The binder covers a mostly helical patch on ornithine cyclodeaminase from Cronobacter sakazakii, where alanines and leucines lie among charged side chains. It is a 91-residue minibinder, and each mutant is built on, and compared with, the running best. Every structure and every verdict on binding here comes from computation, and none has been checked by experiment.

Target sequence: AGVRTAAVSALALRHAAPREVKRVLLLGAGVQARAHLEMLRAHFPALSCLGLWNRTPARMESMPVAALPFPCEVYGDLREAQKQPWDAVITCTGAQKPFLGPEWCQPGRLIMQIGYHEVSFAAIKRATQVVVDAWGEFRHTSAKSLFQMYRAGEFADDGWSADLKALLTGAWRAAPDDCVYFSSFGLNVFDIALAARVLQRATQENVGTALPLFGVA

Starting binder sequence: SSSREKIREFMEEVKEAIETKSEEDVTEEIKEIIANFLREEAESDEPMDKKDALLVAQAIIALLVLLDGDEVDKDALMRVVEGFMEEFAAS

The predicted pose of the binder on its target:
């Protein structure tokens, strides 16, 4: 699960960011945060700065910060982290109440919500562009911020600016002064379809294993 | 052959499909190439290195996203393959 989600995030960092991504703030210290750190280490070695923060500071000891190819600073106070000129902010926490307000929306910034409900409705309303990996059936059931906003009647079915396909085809690109909010829902439709095809082929050979690359169990 | 050699061969198969198949045929050909690669990886005794797995996952996700629907954008597909090949060779 972590590898698949981090792969989507890497595509979003490459294609949805308003400006070149040099300074990244990563929030969280769980499985998703560690997967994203490894993605940044492996595929974004030219970062000028990585910031880290977690609500429970002791859990930051689990983050694999040794031998990073870029400078890394661990923040004890989110308010101090907020003051810095991040090109991208990636939220990988378990928060069920938003703690990122509209002040986090700055020109040229990508806000990538990976967790459940980290970004306030006010922050999403301030974003100049709203990007999703896919807009689909999960809008009715997901606990994530954008879907809660949708069900509250504060976000319309046509309110999103681009999906992952539009990013990859070049049909949409952020302007340099945009504040882009990216909501990752997980590509469950693709995972399910791919898993079904693999299972159909594998049943001829009596192999029913999940593919670890996609996190399908 | 090695895990990295299998990955390179996989992406070269995708590249060839993009170059040689009609727009009507390329979607199913690439999907079959992906399915075969994933089945072989599931049957392998050695898991892929995590850095390589992440890069392969990015490529496969991008390819599947681009292949979803009725329209085929071969230029976008090729950009995914070429971007993968460049980064993979450098790692």
């Amino acid at each position: 699960a972590g590898v698949r989600t981090a792969a989507v995030s890497a595509l979003a960092l490459r294609h949805a960011a308003p400006r070149e991504v040099k300074r990244v703030l990563l929030l969280g210290a769980g499985v998703q945060a560690r997967a994203h750190l490894e993605m940044l280490r492996a595929h974004f070695p030219a970062l000028s700065c990585l910031g880290l923060w977690n609500r429970t500071p002791a859990r930051m000891e689990s983050m694999p910060v040794a031998a990073l190819p870029f400078p890394c600073e661990v923040y004890g106070d989110l308010r101090e982290a907020q003051k810095q000129p991040w090109d991208a902010v990636i939220t990988c926490t378990g928060a069920q109440k938003p703690f990122l307000g509209p002040e986090w929306c700055q020109p040229g910034r990508l806000i990538m919500q990976i967790g459940y409900h980290e970004v306030s409705f006010a922050a999403i309303k301030r974003a100049t562009q709203v990007v999703v990996d896919a807009w689909g059936e999960f809008r009715h059931t997901s606990a994530k911020s954008l879907f809660q906003m949708y069900r509250a009647g504060e976000f319309a079915d046509d309110g999103w600016s681009a999906d992952l396909k539009a990013l990859l085809t070049g049909a949409w690109r952020a302007a340099p002064d945009d504040c882009v909010y990216f909501s990752s829902f997980g590509l469950n439709v693709f995972d399910i379809a791919l898993a079904a095809r693999v299972l159909q082929r594998a049943t001829q050979e009596n192999v029913g294993t999940a593919l670890p690359l996609f996190g399908v169990a | 052959s090695s895990s990295r050699e299998k990955i390179r061969e996989f992406m070269e198969e995708v590249k060839e499909a993009i170059e040689t198949k009609s727009e009507e045929d390329v979607t199913e050909e690439i999907k079959e190439i992906i399915a075969n690669f994933l089945r072989e990886e599931a049957e392998s005794d050695e898991p892929m290195d995590k850095k390589d797995a992440l890069l392969v996952a990015q490529a496969i996700i991008a390819l599947l996203v681009l292949l979803d629907g009725d329209e085929v954008d071969k230029d976008a597909l090729m950009r995914v393959v070429e971007g993968f090949m460049e980064e993979f060779a450098a790692s």

At the start, the binder's third helix makes most of the contacts, running from Lys51, beside target Ala42 and His43, to Val65 and Leu66, against target Leu168. From the fourth helix, Glu87 forms a salt bridge with target Arg14, and Arg79 hydrogen-bonds to the backbone of target Thr169.

With Lys51His and Val65Thr applied, binding to the target is predicted to be reduced. Beforehand, binder Lys51 rests on target Ala42 and His43, and binder Val65 on target Leu164, Lys165 and Leu168. The mutant cannot be placed reliably, so there are no new contacts to read. Threonine brings a hydroxyl into largely nonpolar surroundings, but this pair cannot tell us which mutation is responsible.

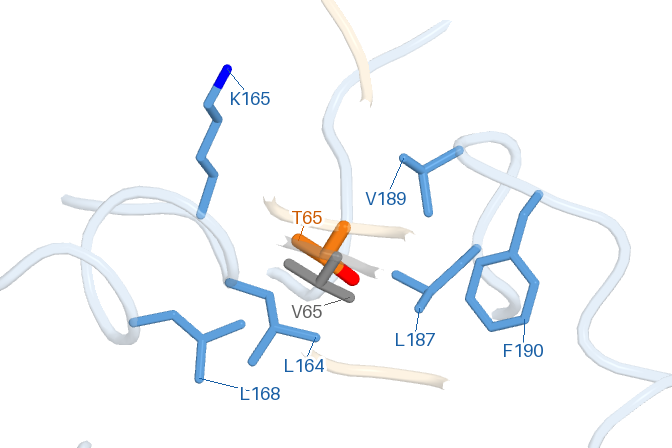
Binder Val65Thr near target Leu164, Lys165 and Leu168, with the old side chain in gray, the new one in orange and target residues in blue. The close-ups each come from a single predicted structure, whose polar contacts are dashed; the description keeps to bonds found in a majority of the models.

Honestly, the Lys51His mutant looks like a wash in the prediction. The binder shifts, and histidine keeps the packing on target Ala42 and His43 while adding a hydrogen bond to the Ala42 backbone. An extra hydrogen bond need not be a gain, since its partners must give up water. The previous loss now seems to involve Val65Thr, alone or in combination.

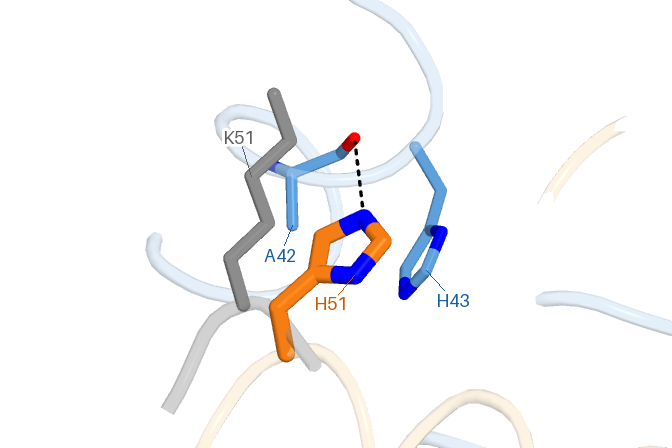
Binder Lys51His beside target Ala42 and His43.

Binding-wise, the variant with Lys51Arg and Leu54Thr is predicted to be unchanged. Arginine hydrogen-bonds to the backbone of target Ala42 but no longer packs on His43. Binder Leu54 reaches target Ala6, Ala7, Met39 and His43, whereas the shorter threonine keeps only His43. Either both changes are mild or they offset each other.

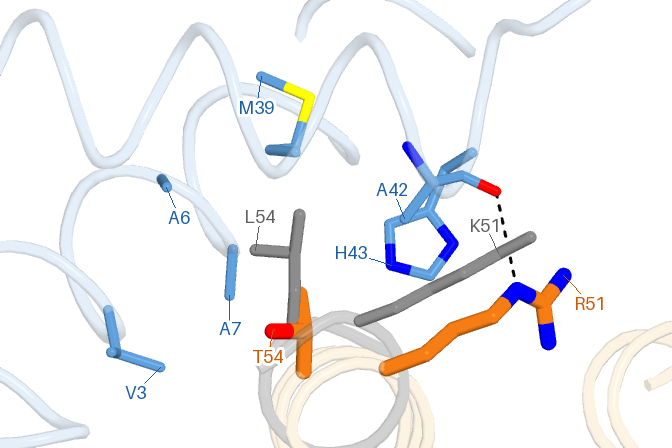
Binder Leu54Thr and Lys51Arg with target Ala6, Ala7, Met39, Ala42 and His43.

Against the target, the Arg39Glu variant is expected to perform on par with the running best. Arg39, in the binder's second helix, has no lasting contact, and glutamate only grazes target Leu199. Reversing a charge presumably matters little when the side chain is so loosely engaged.

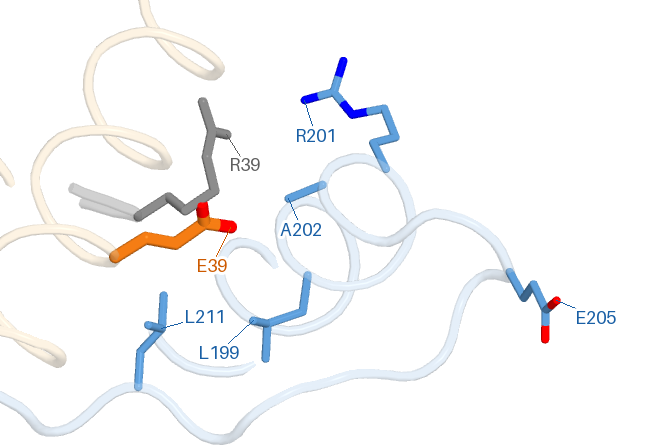
Binder Arg39Glu near target Leu199, Arg201 and Glu205.

With Leu38Tyr, Met48Phe and Val65Asp applied, modelled binding is reduced. Binder Leu38 and the loop residue Met48 originally touch target Phe214 and Leu213 respectively, but the mutant finds no dependable arrangement. Aspartate is a natural suspect, because burying a charge against target Leu164 and Leu168 is costly. The two bulkier aromatic side chains could also contribute.

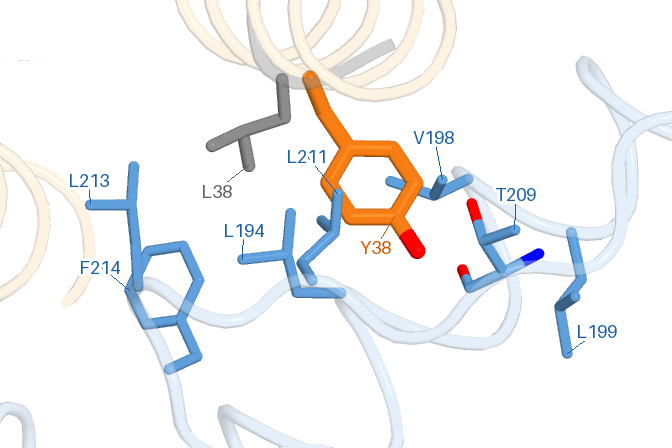
Binder Leu38Tyr, laid onto the earlier design's pose, near target Leu194, Val198, Leu213 and Phe214.

The Ala62Ile mutant looks like a step backward in the prediction. Binder Ala62, in the third helix, sits against target Leu11 and Leu168, and with isoleucine the binder no longer docks convincingly. Both residues are hydrophobic, so size is the likely problem: a branched side chain may hold apart surfaces that a methyl group lets meet.

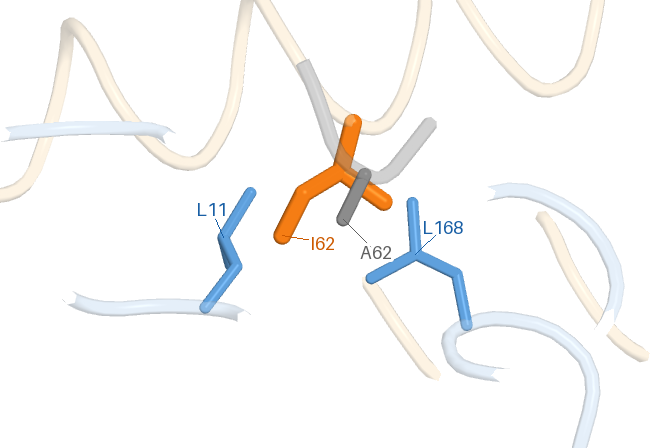
Binder Ala62Ile with target Leu11 and Leu168.

For binding, the Ala53Gly variant is computed to be about the same. Binder Ala53 only brushes target Leu213, and glycine, in a shifted pose, only brushes Leu199. Binder Leu38 picks up target Val198. Glycine generally destabilizes helices, but losing this peripheral methyl group has no evident net cost.

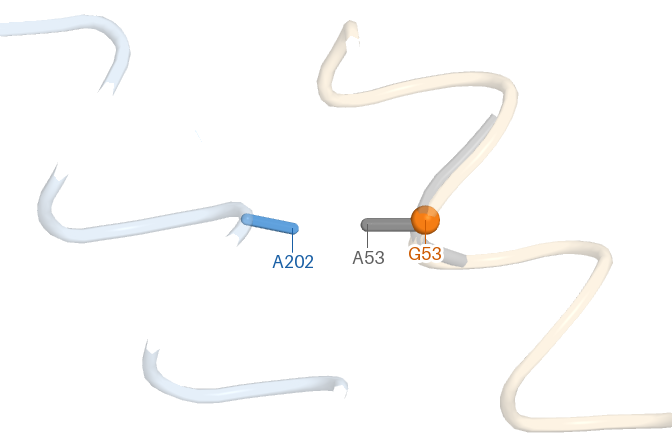
Binder Ala53Gly near target Ala202, with the old binder laid onto the new pose.

Against the target, the Lys51Thr variant is predicted to outperform the running best. Threonine keeps target Ala42 but gives up the lysine's packing on His43, and as the binder shifts, its Leu54 loses target Ala6. These contacts do not explain the gain. Lys51Thr is carried forward in the new running best.

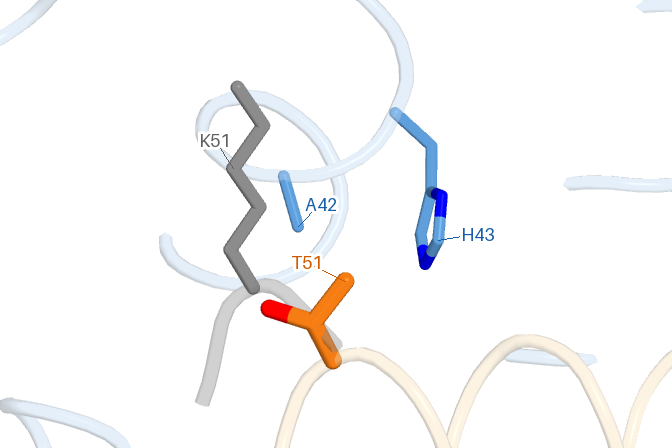
Binder Lys51Thr beside target Ala42 and His43.

With Met48Lys, Leu64Ile and Glu87Asp applied, binding is expected to weaken. In the running best, binder Met48 hardly reaches target Ala202 and binder Leu64 has no stable partner, while binder Glu87 pairs with target Arg14. The mutant's placement is uncertain. Aspartate is one methylene shorter than glutamate and may fail to span that salt bridge, though the other mutations cannot be excluded.

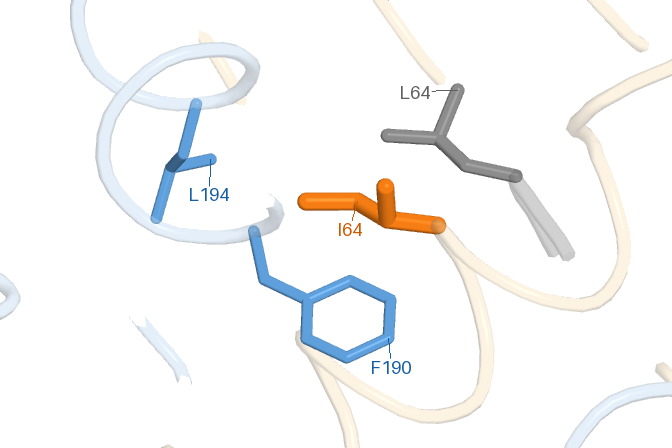
Binder Leu64Ile near target Phe190 and Leu194.

The Gln58Met mutant looks like a large improvement in the prediction. Binder Gln58, in the middle of the third helix, packs on target Ala7 and Ala10 and hydrogen-bonds to Arg14. Methionine gives up that bond, keeps both alanines, and packs on target Leu11 and Arg14 as well. The likely lesson is that a flexible nonpolar chain suits this hydrophobic spot better than an amide does. Gln58Met joins the running best.

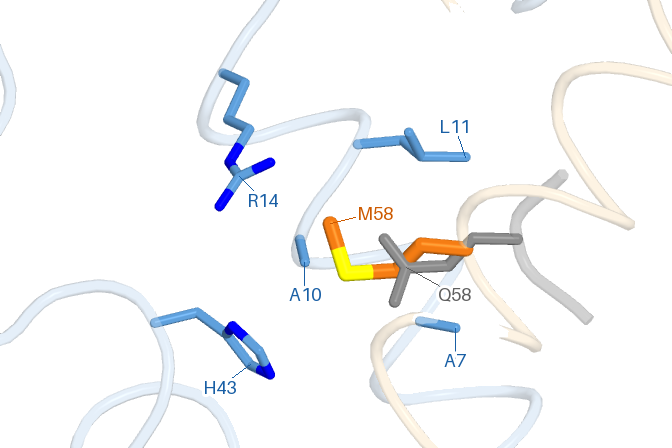
Binder Gln58Met among target Ala7, Ala10, Leu11, Arg14 and His43.

Binding-wise, the variant with Leu54Phe, Ala62Ser and Asp68Glu is modelled as unchanged. Phenylalanine loses target Ala7 but adds Val3 and Glu38, keeping Ala6, Met39 and His43. Serine retains target Leu168 and loses Leu11, while glutamate preserves the loop's backbone hydrogen bond to target Lys165. The pose shifts, and binder Thr51 gains a backbone hydrogen bond to target His43. Gains and losses may cancel, and none of these mutations is kept at this step.

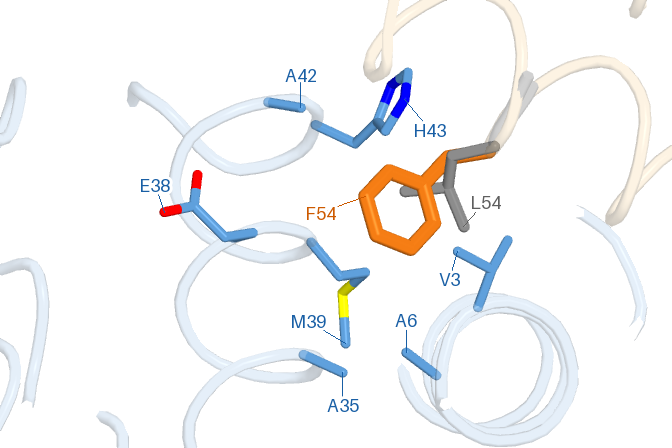
Binder Leu54Phe among target Val3, Ala6, Glu38, Met39 and His43.

Against the target, the variant with Ala53Lys, Leu54Phe and Asp68Glu is predicted to do better than the running best. Binder position 53, previously without a steady contact, now packs on target Leu213. Phe54 makes the same contacts as in the previous mutant, and Glu68 adds packing on target Phe190 to its bond with Lys165. The binder also moves, so that its Glu28 and Glu32 form salt bridges with target Arg197 and its Leu38 meets target Phe214.

The difference from the previous mutant could come from adding Lys53, retaining Ala62, or both, so no single mutation earns the credit. All three are carried forward.

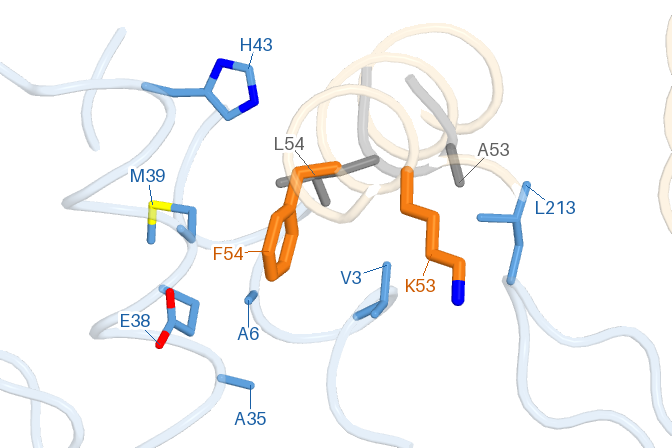
Binder Leu54Phe and Ala53Lys with target Val3, Ala6, Glu38, Met39, His43 and Leu213.

With Leu64Glu applied, predicted binding is maintained. Binder Leu64 by now packs on target Phe190, whereas glutamate lies near the like-charged target Asp191. Binder Arg39, Met48 and Ile60 also lose their packing on target Arg201, Leu213 and Phe214 respectively. All this sounds unfavorable, and the contacts do not show why it costs so little.

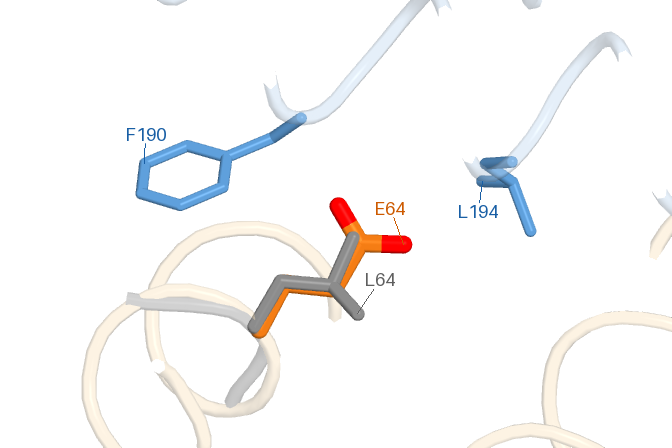
Binder Leu64Glu near target Phe190 and Leu194.

Honestly, the Val65Thr mutant looks like a draw by computation. Threonine, close to valine in shape, keeps the packing on target Leu164, Lys165, Leu168 and Phe190, although binder Glu87 loses its hydrogen bond to target His43. The same mutation was part of an earlier predicted loss, so its effect seems to depend on the rest of the binder. Val65 stays.

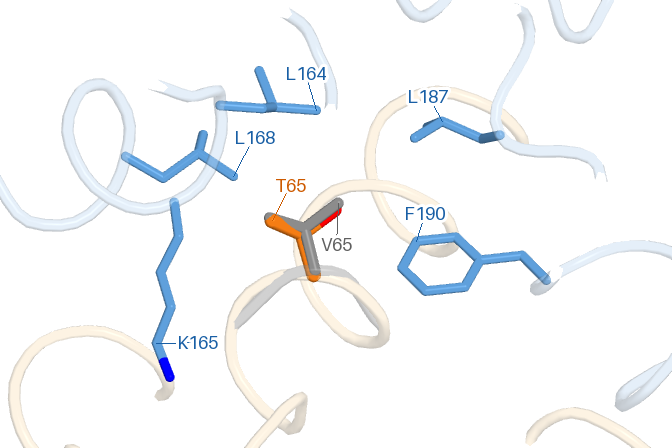
Binder Val65Thr against target Leu164, Lys165, Leu168 and Phe190.

Binding-wise, the variant with Thr51His and Leu64Glu is predicted to be improved. Histidine keeps threonine's contact with target Ala42 and its backbone hydrogen bond to His43, and adds packing on His43. This time Glu64 retains the leucine's packing on target Phe190 and forms a salt bridge with target Arg4. Binder Lys50 and Ile61 gain target Glu38 and Ala7 respectively, while binder Met48, Lys53 and Ile60 let go of target Leu213 and Phe214.

Glu64 alone was neutral, as was His51 in the starting design. They may cooperate, but histidine is never tested alone on this background. Both enter the running best.

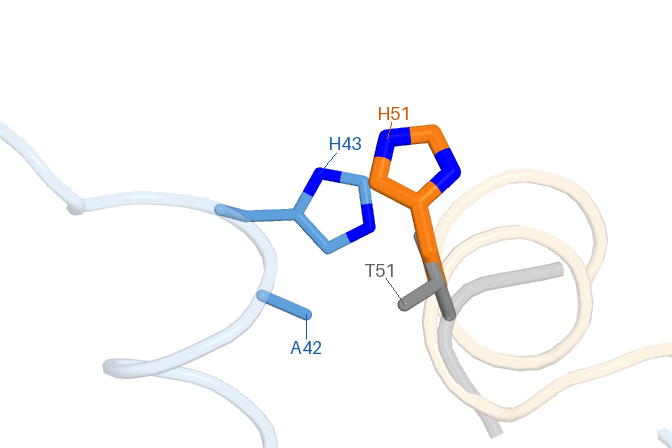
Binder Thr51His beside target Ala42 and His43.

Against the target, the variant with Glu32Lys, Ala62Ile and Glu87Asn is expected to perform far worse than the running best. No trustworthy complex emerges, and each mutation offers a possible reason. Lysine puts a positive charge where binder Glu32 pairs with target Arg197 and Arg201. Asparagine removes the charge that binder Glu87 presents to target Arg14. Isoleucine, already unfavorable by itself, may again crowd target Leu168. Their shares of the loss cannot be separated.

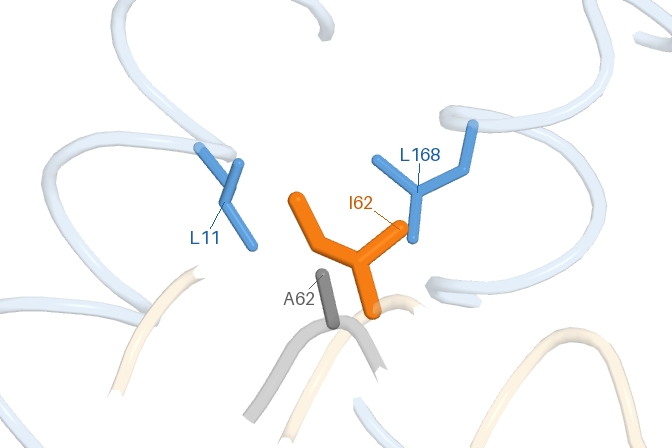
Binder Ala62Ile shown with target Leu11 and Leu168.

The best design overall therefore differs from the start by Lys51His, Ala53Lys, Leu54Phe, Gln58Met, Leu64Glu and Asp68Glu. It is predicted to bind far better, with a confidently modelled interface.

Final binder sequence: SSSREKIREFMEEVKEAIETKSEEDVTEEIKEIIANFLREEAESDEPMDKHDKFLVAMAIIALEVLLEGDEVDKDALMRVVEGFMEEFAAS

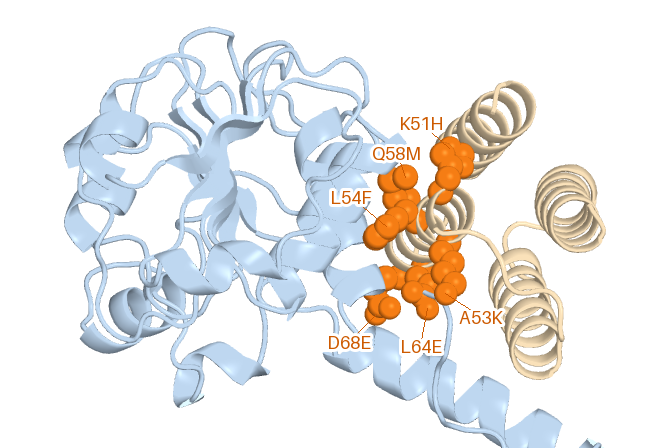
The whole final complex, with the target in pale blue, the binder in pale orange and side chains that differ from the start as orange spheres.

What the predictions favor against this target is a largely nonpolar face on the binder's third helix. The clearest preference is methionine at 58, over target Ala7, Ala10 and Leu11. Binder position 62 should stay small against target Leu168, and position 65 suits valine, with threonine tolerated in one setting. Binder Leu55, Ile61 and Leu66 complete this face, although they are never varied. Phe54 and His51 fit around target His43, and Glu68 by target Lys165, but their support comes from combinations.

Around that core, the predictions favor acidic binder residues facing target arginines: Glu28 and Glu32 at Arg197, Glu64 at Arg4, and Glu87 at Arg14. Binder positions 39 and 53 appear more permissive. The firmest thing to avoid is a bulky, branched side chain at 62. On the weaker evidence of combined mutants, the predictions also argue against burying a charge at 65, reversing the charge at 32, and shortening or neutralizing Glu87.